Engineer: One proline stands out at this site: it is the only contact residue in a loop, while all the others lie on helices. The target is a DUF4296 domain-containing protein from Cyclobacteriaceae, and the binder is a nanobody.
Target sequence: MKYLSIAIACLFGTFSCAKNNEAEGILSEDTMVNILVDIHLTEGFVQSLSIPYDSTKVLYPILEKRIFEKHGVPDSVYIKSLEFYLRDAAKMEYLYERTIDSLSVKEKEAQQNQQP
Starting nanobody: QVQLVESGGGLVQAGGSLRLSCAASGNIFFLSIMGWYRQTPGSQRELVATIATSRKNNAGNTNYVDSVKGRFTISGDNAKNTVYLQMSSLKPEDTAVYYCNLGLLLLRSRPDLDYWGQGTQVTVSS

Structure prediction before any mutation:
Amino acid sequence: MKYLSIAIACLFGTFSCAKNNEAEGILSEDTMVNILVDIHLTEGFVQSLSIPYDSTKVLYPILEKRIFEKHGVPDSVYIKSLEFYLRDAAKMEYLYERTIDSLSVKEKEAQQNQQP
Amino acid sequence: QVQLVESGGGLVQAGGSLRLSCAASGNIFFLSIMGWYRQTPGSQRELVATIATSRKNNAGNTNYVDSVKGRFTISGDNAKNTVYLQMSSLKPEDTAVYYCNLGLLLLRSRPDLDYWGQGTQVTVSS
Repeated sequence: MKYLSIAIACLFGTFSCAKNNEAEGILSEDTMVNILVDIHLTEGFVQSLSIPYDSTKVLYPILEKRIFEKHGVPDSVYIKSLEFYLRDAAKMEYLYERTIDSLSVKEKEAQQNQQP
Repeated sequence: QVQLVESGGGLVQAGGSLRLSCAASGNIFFLSIMGWYRQTPGSQRELVATIATSRKNNAGNTNYVDSVKGRFTISGDNAKNTVYLQMSSLKPEDTAVYYCNLGLLLLRSRPDLDYWGQGTQVTVSS
């Protein structure tokens, strides 16, 4: 009976299964990776444009705002989270490796789509 | 805090070469897009080149401003946490202070969140 009550509490405690970091205003590792991927894609896109350098400065605030709106996250929460993860170099390096892996898969898929 | 240390600037004749180095402190080298900017008095900092730095070091992640394409090459050395700018066929208009940038946060709308080196002078004499 005691163990059944504990099991029921765990089943109804879905917010306790959510990542504690998001509850404290720190984004989850998965959310961080998804945002980092979009940030890198945006940087590459802007750099590929044939527009004057000063015009890219006008463009970045618009594009970055859309990234944070897409993820439902203020830029301040992203910055706070990044600073939090930077305190653990091994974890932050792992997040960034996941980001680069995701970007590399997208690059390979684009190259394969060029093959008949 | 991140520290970036540039070196390799100096005086060179037109047509000459220089290699700039930027060493990043700590483990954050693998976490960023790094780049070089340059500035002349009375002007804003101009992007020169960028590279995505990671353990996997994706060669497709370099970018250059048009005025330096074919003359400048950006590269990384993961073992030294260092990015290089190889500058060849230098022209007097390349004369500037060159700044290393680390965009760990990649928020170009928030330049106060980018990390910058102290700058290194490059002077190209005619």

Analyst: That proline is Pro52, and close by are Tyr53, Asp54 and Ser55. Along the helices the target offers greasy side chains such as Leu82 and Leu86, aromatic ones such as Tyr78 and Tyr96, and many acids, among them Glu43, Glu64, Asp75 and Glu97. Numbers simply count along each chain, so they are not a standard antibody scheme. Every verdict on binding below rests on a predicted score for the interface, and the structures are models too; nothing here is measured.

Engineer: The first mutant carries three edits: Thr50Asp in CDR2, and Leu105Tyr and Tyr115Arg in CDR3. How does it compare with the start?

Analyst: It is predicted to bind far more tightly, and it becomes the template with all three edits. The start has no placement the model trusts, so there are no old contacts to compare. Now Tyr105 lies against Ile79, Leu82 and Glu83 of the target, its side chain hydrogen-bonds to Glu83, and its backbone hydrogen-bonds to Tyr78. Asp50 and Arg115 hold no steady contact. Tyrosine probably suits this spot because it is both greasy and polar, but the three edits came together, so the credit stays shared.

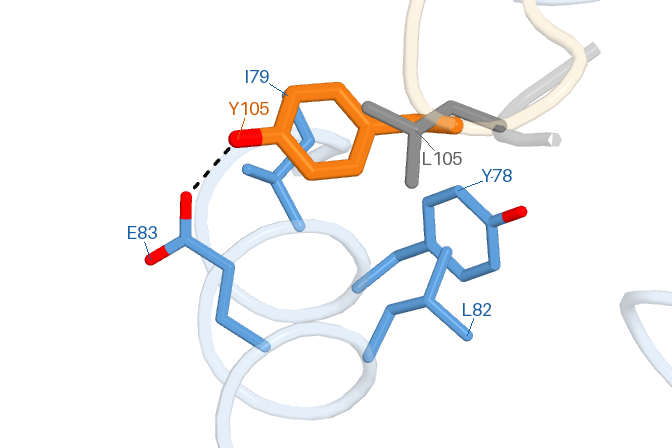
Close-up of Leu105Tyr, with the old side chain gray, the new one orange, and target residues Tyr78, Ile79, Leu82 and Glu83 blue. Throughout, dashed lines are the polar contacts of just the one model drawn; the text counts only contacts that most of the models share.

Engineer: Four edits on that template: Leu31Ile in CDR1, Asn57Thr in CDR2, and Leu106Tyr and Asp114Val in CDR3. What changes?

Analyst: This mutant, too, is predicted to bind more tightly, by a plain margin, and all four edits are carried forward. Leu106 made only light contact with the target; Tyr106 sits firmly against Leu36, His40 and Tyr96, where a larger aromatic ring plausibly fills more space. Residue 31 trades Leu86, Met92 and Tyr96 for Leu82 and Leu86. Positions 57 and 114 touch nothing steadily before or after. In the framework, Arg45 gains a backbone-to-backbone hydrogen bond with Tyr53. No single edit can be given the gain.

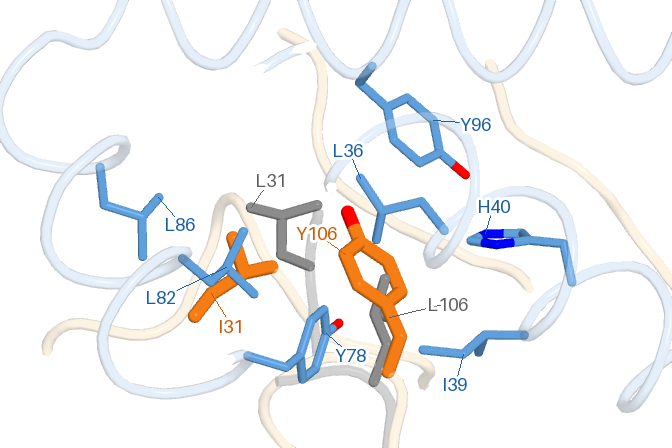
Close-up of Leu106Tyr and Leu31Ile, with target residues including Leu36, His40, Leu82, Leu86 and Tyr96.

Engineer: Three neighbors in CDR3 change next: Tyr105Phe, Leu107Val and Arg108Leu. One loses a hydroxyl, one gets shorter, one loses its charge.

Analyst: The prediction is much weaker binding, and the template stays. The model no longer settles on a placement, so the new side chains have no contacts to read. In the template, Tyr105 hydrogen-bonds to Glu83, Leu107 nestles among Phe68, Tyr78 and Ile79, and Arg108 forms a salt bridge with Glu43. Phenylalanine cannot make that side-chain hydrogen bond and leucine cannot pair with an acid, which may explain the fall, though not which edit matters most.

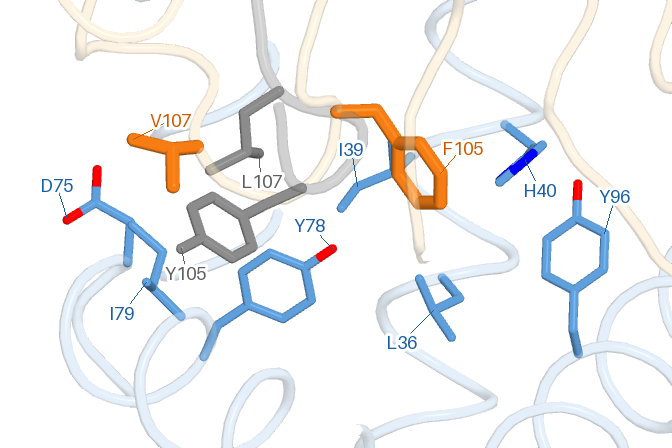
Close-up of Tyr105Phe and Leu107Val, the mutant laid onto the earlier design's pose, with target residues including Ile39, Tyr78 and Ile79.

Engineer: Now Ile31Phe in CDR1, with Arg110Lys, Leu113Ser and Val114Phe in CDR3. Arg110Lys keeps its positive charge.

Analyst: Much weaker, according to the prediction, so none of the four is kept. The pose shifts. Ile31 rested on Leu82 and Leu86; Phe31 leans on Tyr96 instead. Lys110 still has the salt bridge with Asp75 that Arg110 made, so losing that bridge is not the explanation. Ser113 has no steady contact and Phe114 only grazes Glu83. Elsewhere, Ile33 leaves Glu43 and Gln44 leaves Pro52. The bulkier ring at 31 may not fit the old arrangement, but the edits are not separated.

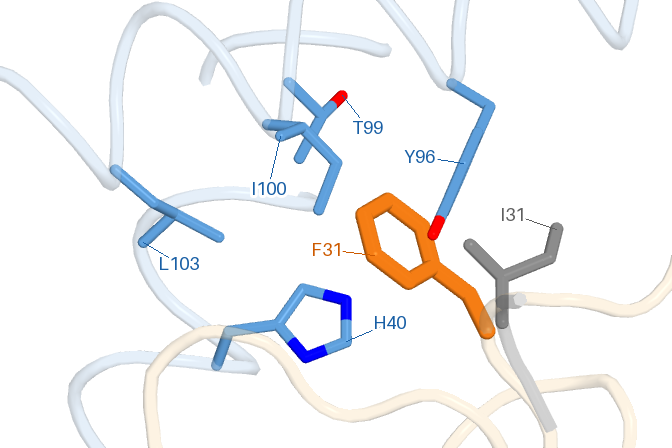
Close-up of Ile31Phe, the old binder laid onto the new pose, with target residues including His40, Tyr96 and Ile100.

Engineer: A single edit: Leu107His, in the middle of CDR3. It puts a polar ring where there was a greasy chain.

Analyst: This edit alone is predicted to make binding much weaker, and the template keeps Leu107. The leucine touches Phe68, Tyr78 and Ile79. His107 gains a hydrogen bond to Tyr78 and touches Leu82, yet the pose shifts, and Ile33 and Tyr37 lose their places against Glu43 and Tyr53. A likely reason is that a polar side chain is a poor match for such greasy surroundings.

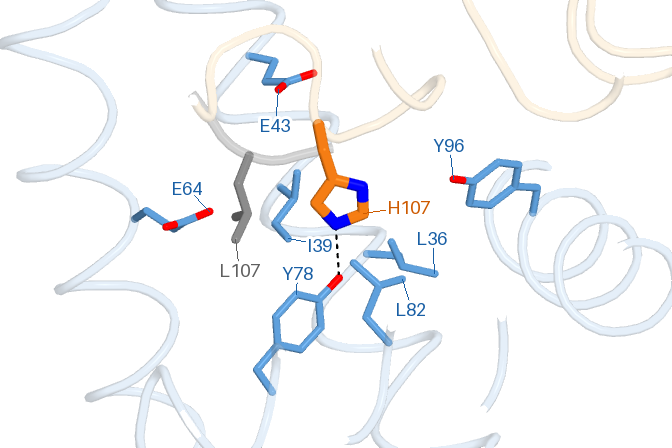
Close-up of Leu107His, with target residues including Ile39, Glu64, Tyr78 and Leu82.

Engineer: Another single edit, Arg110Phe, also in CDR3. A charged chain becomes an aromatic one.

Analyst: Predicted binding drops by a large margin, so Arg110 stays. In the template it forms a salt bridge with Asp75. Phenylalanine has no charge to offer that acid, which probably matters, and the model loses its confident placement altogether.

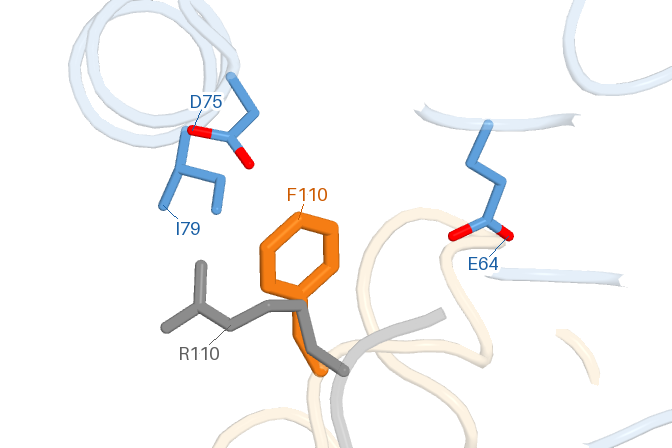
Close-up of Arg110Phe, with target residues Glu64, Asp75 and Ile79.

Engineer: Three edits, one per loop: Phe30Leu in CDR1, Arg55His in CDR2 and Tyr106Arg in CDR3.

Analyst: The mutant is predicted to bind much more weakly and is dropped. Tyr106 had Leu36, His40 and Tyr96 as neighbors; Arg106 keeps none of them and rests on Ile39. His55 does pick up Glu93, which Arg55 did not touch steadily, while residue 30 has only faint contact either way. The pose shifts, and Lys56 lets go of Glu93. A charged chain may be ill suited to the mostly greasy and aromatic patch under 106, but the three edits share the loss.

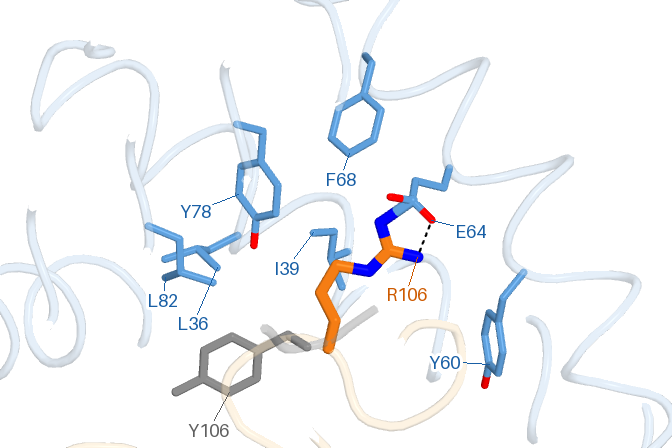
Close-up of Tyr106Arg, with target residues including Leu36, Ile39, Tyr78 and Leu82.

Engineer: Next come Ile33Val in CDR1, and Tyr106Asn and Arg110Phe in CDR3.

Analyst: Again the prediction is far weaker binding, with no trusted placement, and the template is unchanged. Arg110Phe has already done this by itself, so it could account for the whole result. Asn106 would also give up the aromatic ring beside Leu36, His40 and Tyr96, and Val33 is slightly smaller than the isoleucine that meets Glu43. What those two contribute cannot be told.

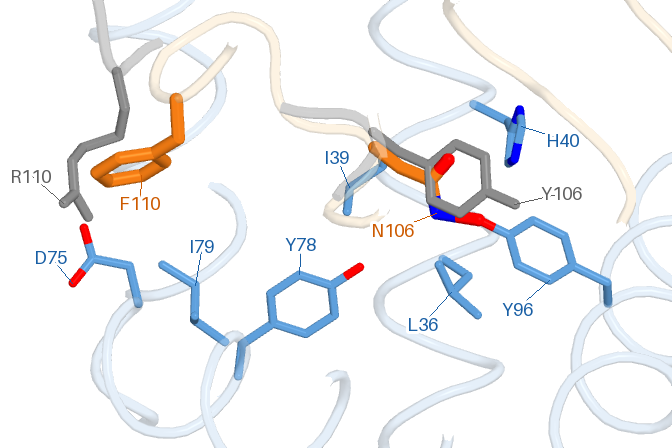
Close-up of Tyr106Asn and Arg110Phe, with target residues including Leu36, His40, Asp75 and Tyr96.

Engineer: Four edits: Ile31Leu in CDR1, with Tyr106Ile, Arg108Tyr and Arg110Glu in CDR3. Two positive charges go, and one becomes negative.

Analyst: Far weaker binding is predicted, the placement is lost, and no edit is carried over. Arg108 pairs with Glu43 and Arg110 with Asp75 in the template. Tyrosine cannot form the first salt bridge, and glutamate would bring a negative charge toward an acid, so charge is the likeliest problem. The milder swaps, Ile31Leu and Tyr106Ile, remain unjudged.

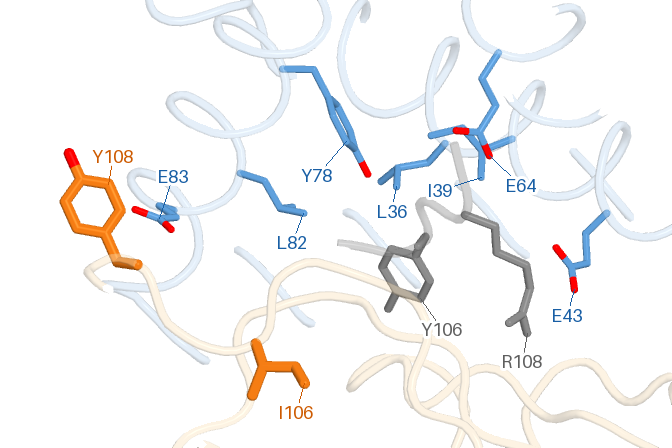
Close-up of Tyr106Ile and Arg108Tyr, the mutant laid onto the earlier design's pose, with target residues including Leu36, Glu43 and Glu64.

Engineer: Ser109Lys, alone, in CDR3. A small polar residue becomes long and positive.

Analyst: The mutant is predicted to bind more weakly, a plain loss rather than a large one, and Ser109 stays. The serine sits against Pro61 and Glu64 and hydrogen-bonds to Glu64 through both backbone and side chain. Lys109 has no steady contact, despite a charge that could attract glutamate, and the nanobody is placed differently. Perhaps the longer chain is simply too large for this spot.

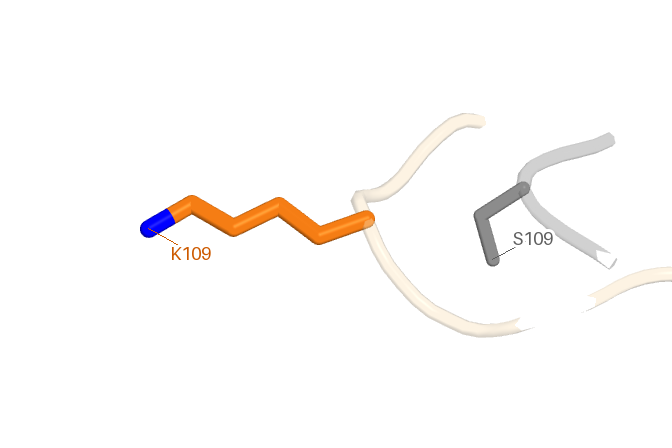
Close-up of Ser109Lys, the old binder laid onto the new pose, with no target residue close enough to be drawn.

Engineer: Tyr105His, also alone. It swaps one polar aromatic ring for a smaller one.

Analyst: Predicted binding becomes much weaker, and the model has no firm placement left. The template keeps Tyr105, with its hydrogen bonds to Tyr78 and Glu83 and its contacts with Ile79 and Leu82. Histidine is smaller and more polar, so it probably covers the greasy part less well.

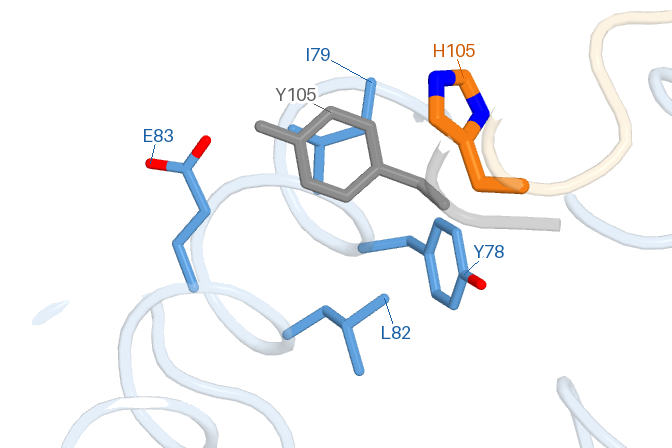
Close-up of Tyr105His, with the mutant laid onto the earlier design's pose and target residues Tyr78, Ile79, Leu82 and Glu83.

Engineer: Asp112Glu, late in CDR3. The charge is the same and the chain slightly longer.

Analyst: It is predicted to bind more tightly, by a plain margin, and Glu112 joins the template. Neither the old residue nor the new one has steady contact with the target. What changes is nearby: Leu107 now also reaches Ile39 and Glu64. The contacts do not show how residue 112 brings that about.

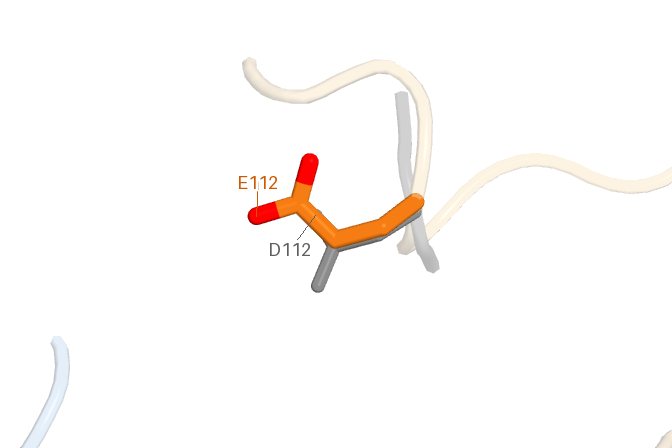
Close-up of Asp112Glu, with no target residue close enough to be drawn.

Engineer: On the updated template: Ser54Leu and Lys56Asn in CDR2, Tyr106Val and Arg110Tyr in CDR3.

Analyst: Much weaker, by the prediction, so the template holds. Leu54 keeps Tyr96 and adds Met92, and Tyr110 still hydrogen-bonds to Asp75. Against that, Asn56 loses the salt bridge Lys56 makes with Glu97, and Val106 touches Ile39 but not Leu36, His40, Leu82 or Tyr96, all of which Tyr106 reaches. Lost charge pairing and a smaller side chain are plausible causes, in unknown shares.

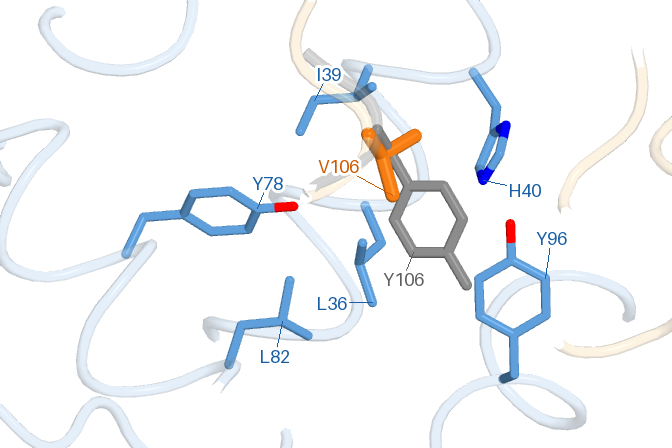
Close-up of Tyr106Val, with target residues including Leu36, His40, Leu82 and Tyr96.

Engineer: Ser54Leu again, now with Tyr106Ile, Leu107His and Ser109His in CDR3.

Analyst: The predicted binding is far weaker, without a dependable pose, and all four edits are left out. Leu107His was enough for a large loss on the earlier template, so it may dominate here. Ser109 also gives up its template contacts with Pro61 and Glu64, but nothing isolates its share.

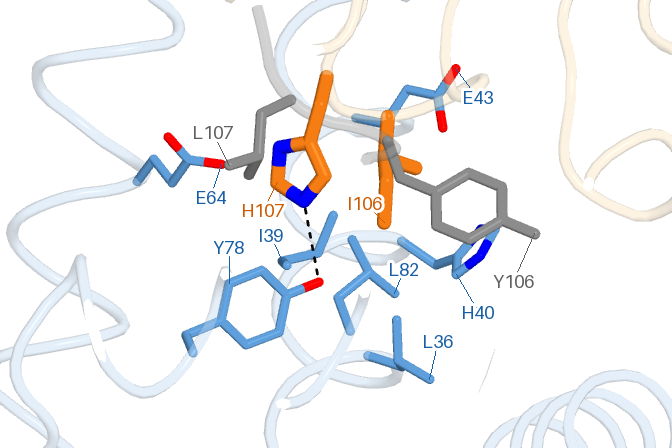
Close-up of Tyr106Ile and Leu107His, with target residues including Leu36, Ile39, Glu64 and Tyr78.

Engineer: Phe30Ser in CDR1, with Arg55Ser and Lys56Arg in CDR2. Lys56Arg keeps the charge.

Analyst: Much weaker binding is predicted, the pose is no longer reliable, and the template stays as it was. In it, Arg55 hydrogen-bonds through its side chain to the backbone of Leu86 and rests on Ala89, while Lys56 bridges to Glu97. Phe30 only brushes Leu86. Serine is too short to replace much of Arg55, a possible reason, but the edits are not separated.

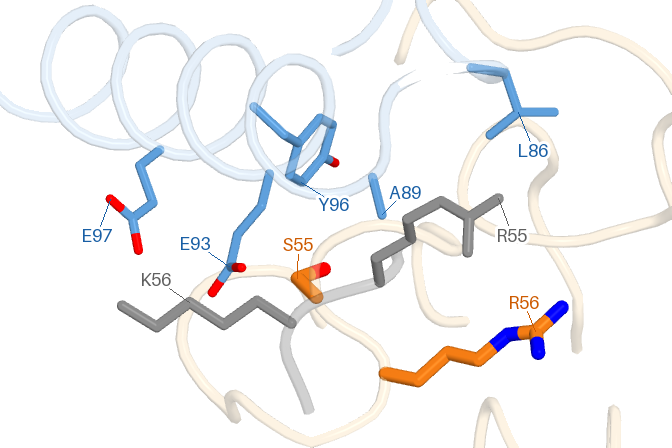
Close-up of Lys56Arg and Arg55Ser, the mutant laid onto the earlier design's pose, with target residues including Leu86, Ala89 and Glu97.

Engineer: Ile31Gln, alone, in CDR1. Similar reach, but polar.

Analyst: A large loss in predicted binding, so Ile31 stays. Gln31 still touches Leu86 but not Leu82, and a polar chain is likely a poorer partner for two leucines. Farther off, Ser54 leaves Tyr96 and Lys56 loses its salt bridge with Glu97.

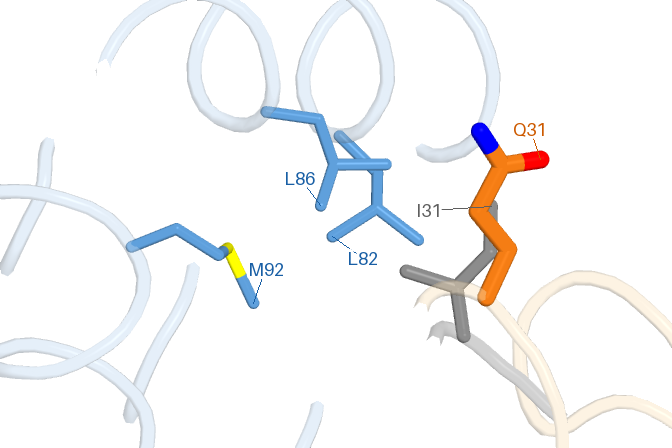
Close-up of Ile31Gln, with target residues Leu82, Leu86 and Met92.

Engineer: Which design stands at the end?

Analyst: The Asp112Glu mutant, which also carries the seven earlier edits. It is predicted to bind far more tightly than the start.
Final design: QVQLVESGGGLVQAGGSLRLSCAASGNIFFISIMGWYRQTPGSQRELVADIATSRKTNAGNTNYVDSVKGRFTISGDNAKNTVYLQMSSLKPEDTAVYYCNLGLYYLRSRPELVRWGQGTQVTVSS

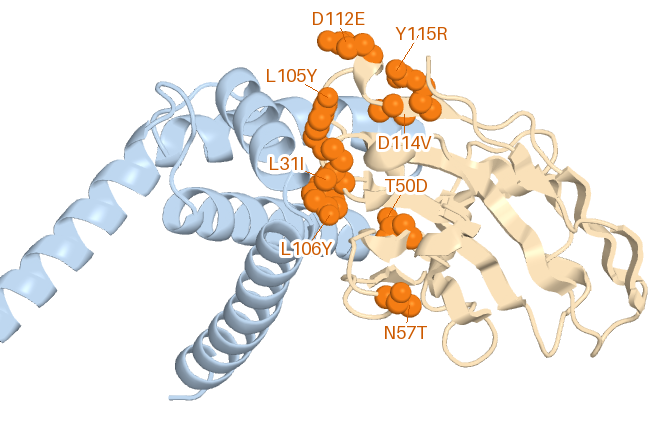
The whole final complex, target pale blue and binder pale orange, with the side chains that differ from the start as orange spheres.

Engineer: What does this target want from a binder?

Analyst: The predictions favor a CDR3 that alternates greasy contact with charge. They favor tyrosine at 105, where histidine alone fails, and leucine at 107, where histidine alone also fails. At 106 they lean toward tyrosine: arginine, asparagine, isoleucine and valine all sit in losing mutants, though never alone. Arginine suits 108, facing Glu43, and 110, facing Asp75. Phenylalanine alone fails at 110, and lysine's mutant fell even with the salt bridge intact, so charge may not be the whole story there. Small serine is preferred to lysine at 109.

Around that core, isoleucine at 31 meets Leu82 and Leu86, and glutamine there is costly. Arg55 and Lys56 serve Leu86 and Glu97, with less certainty because their edits always came in company. Glutamate at 112 helps without touching the target. One open question is Asp50, which sits near Glu43 with the same charge and has not been varied since it arrived. What to avoid, on these predictions, is polar side chains against the leucines, and neutral or negative ones facing the target's acids.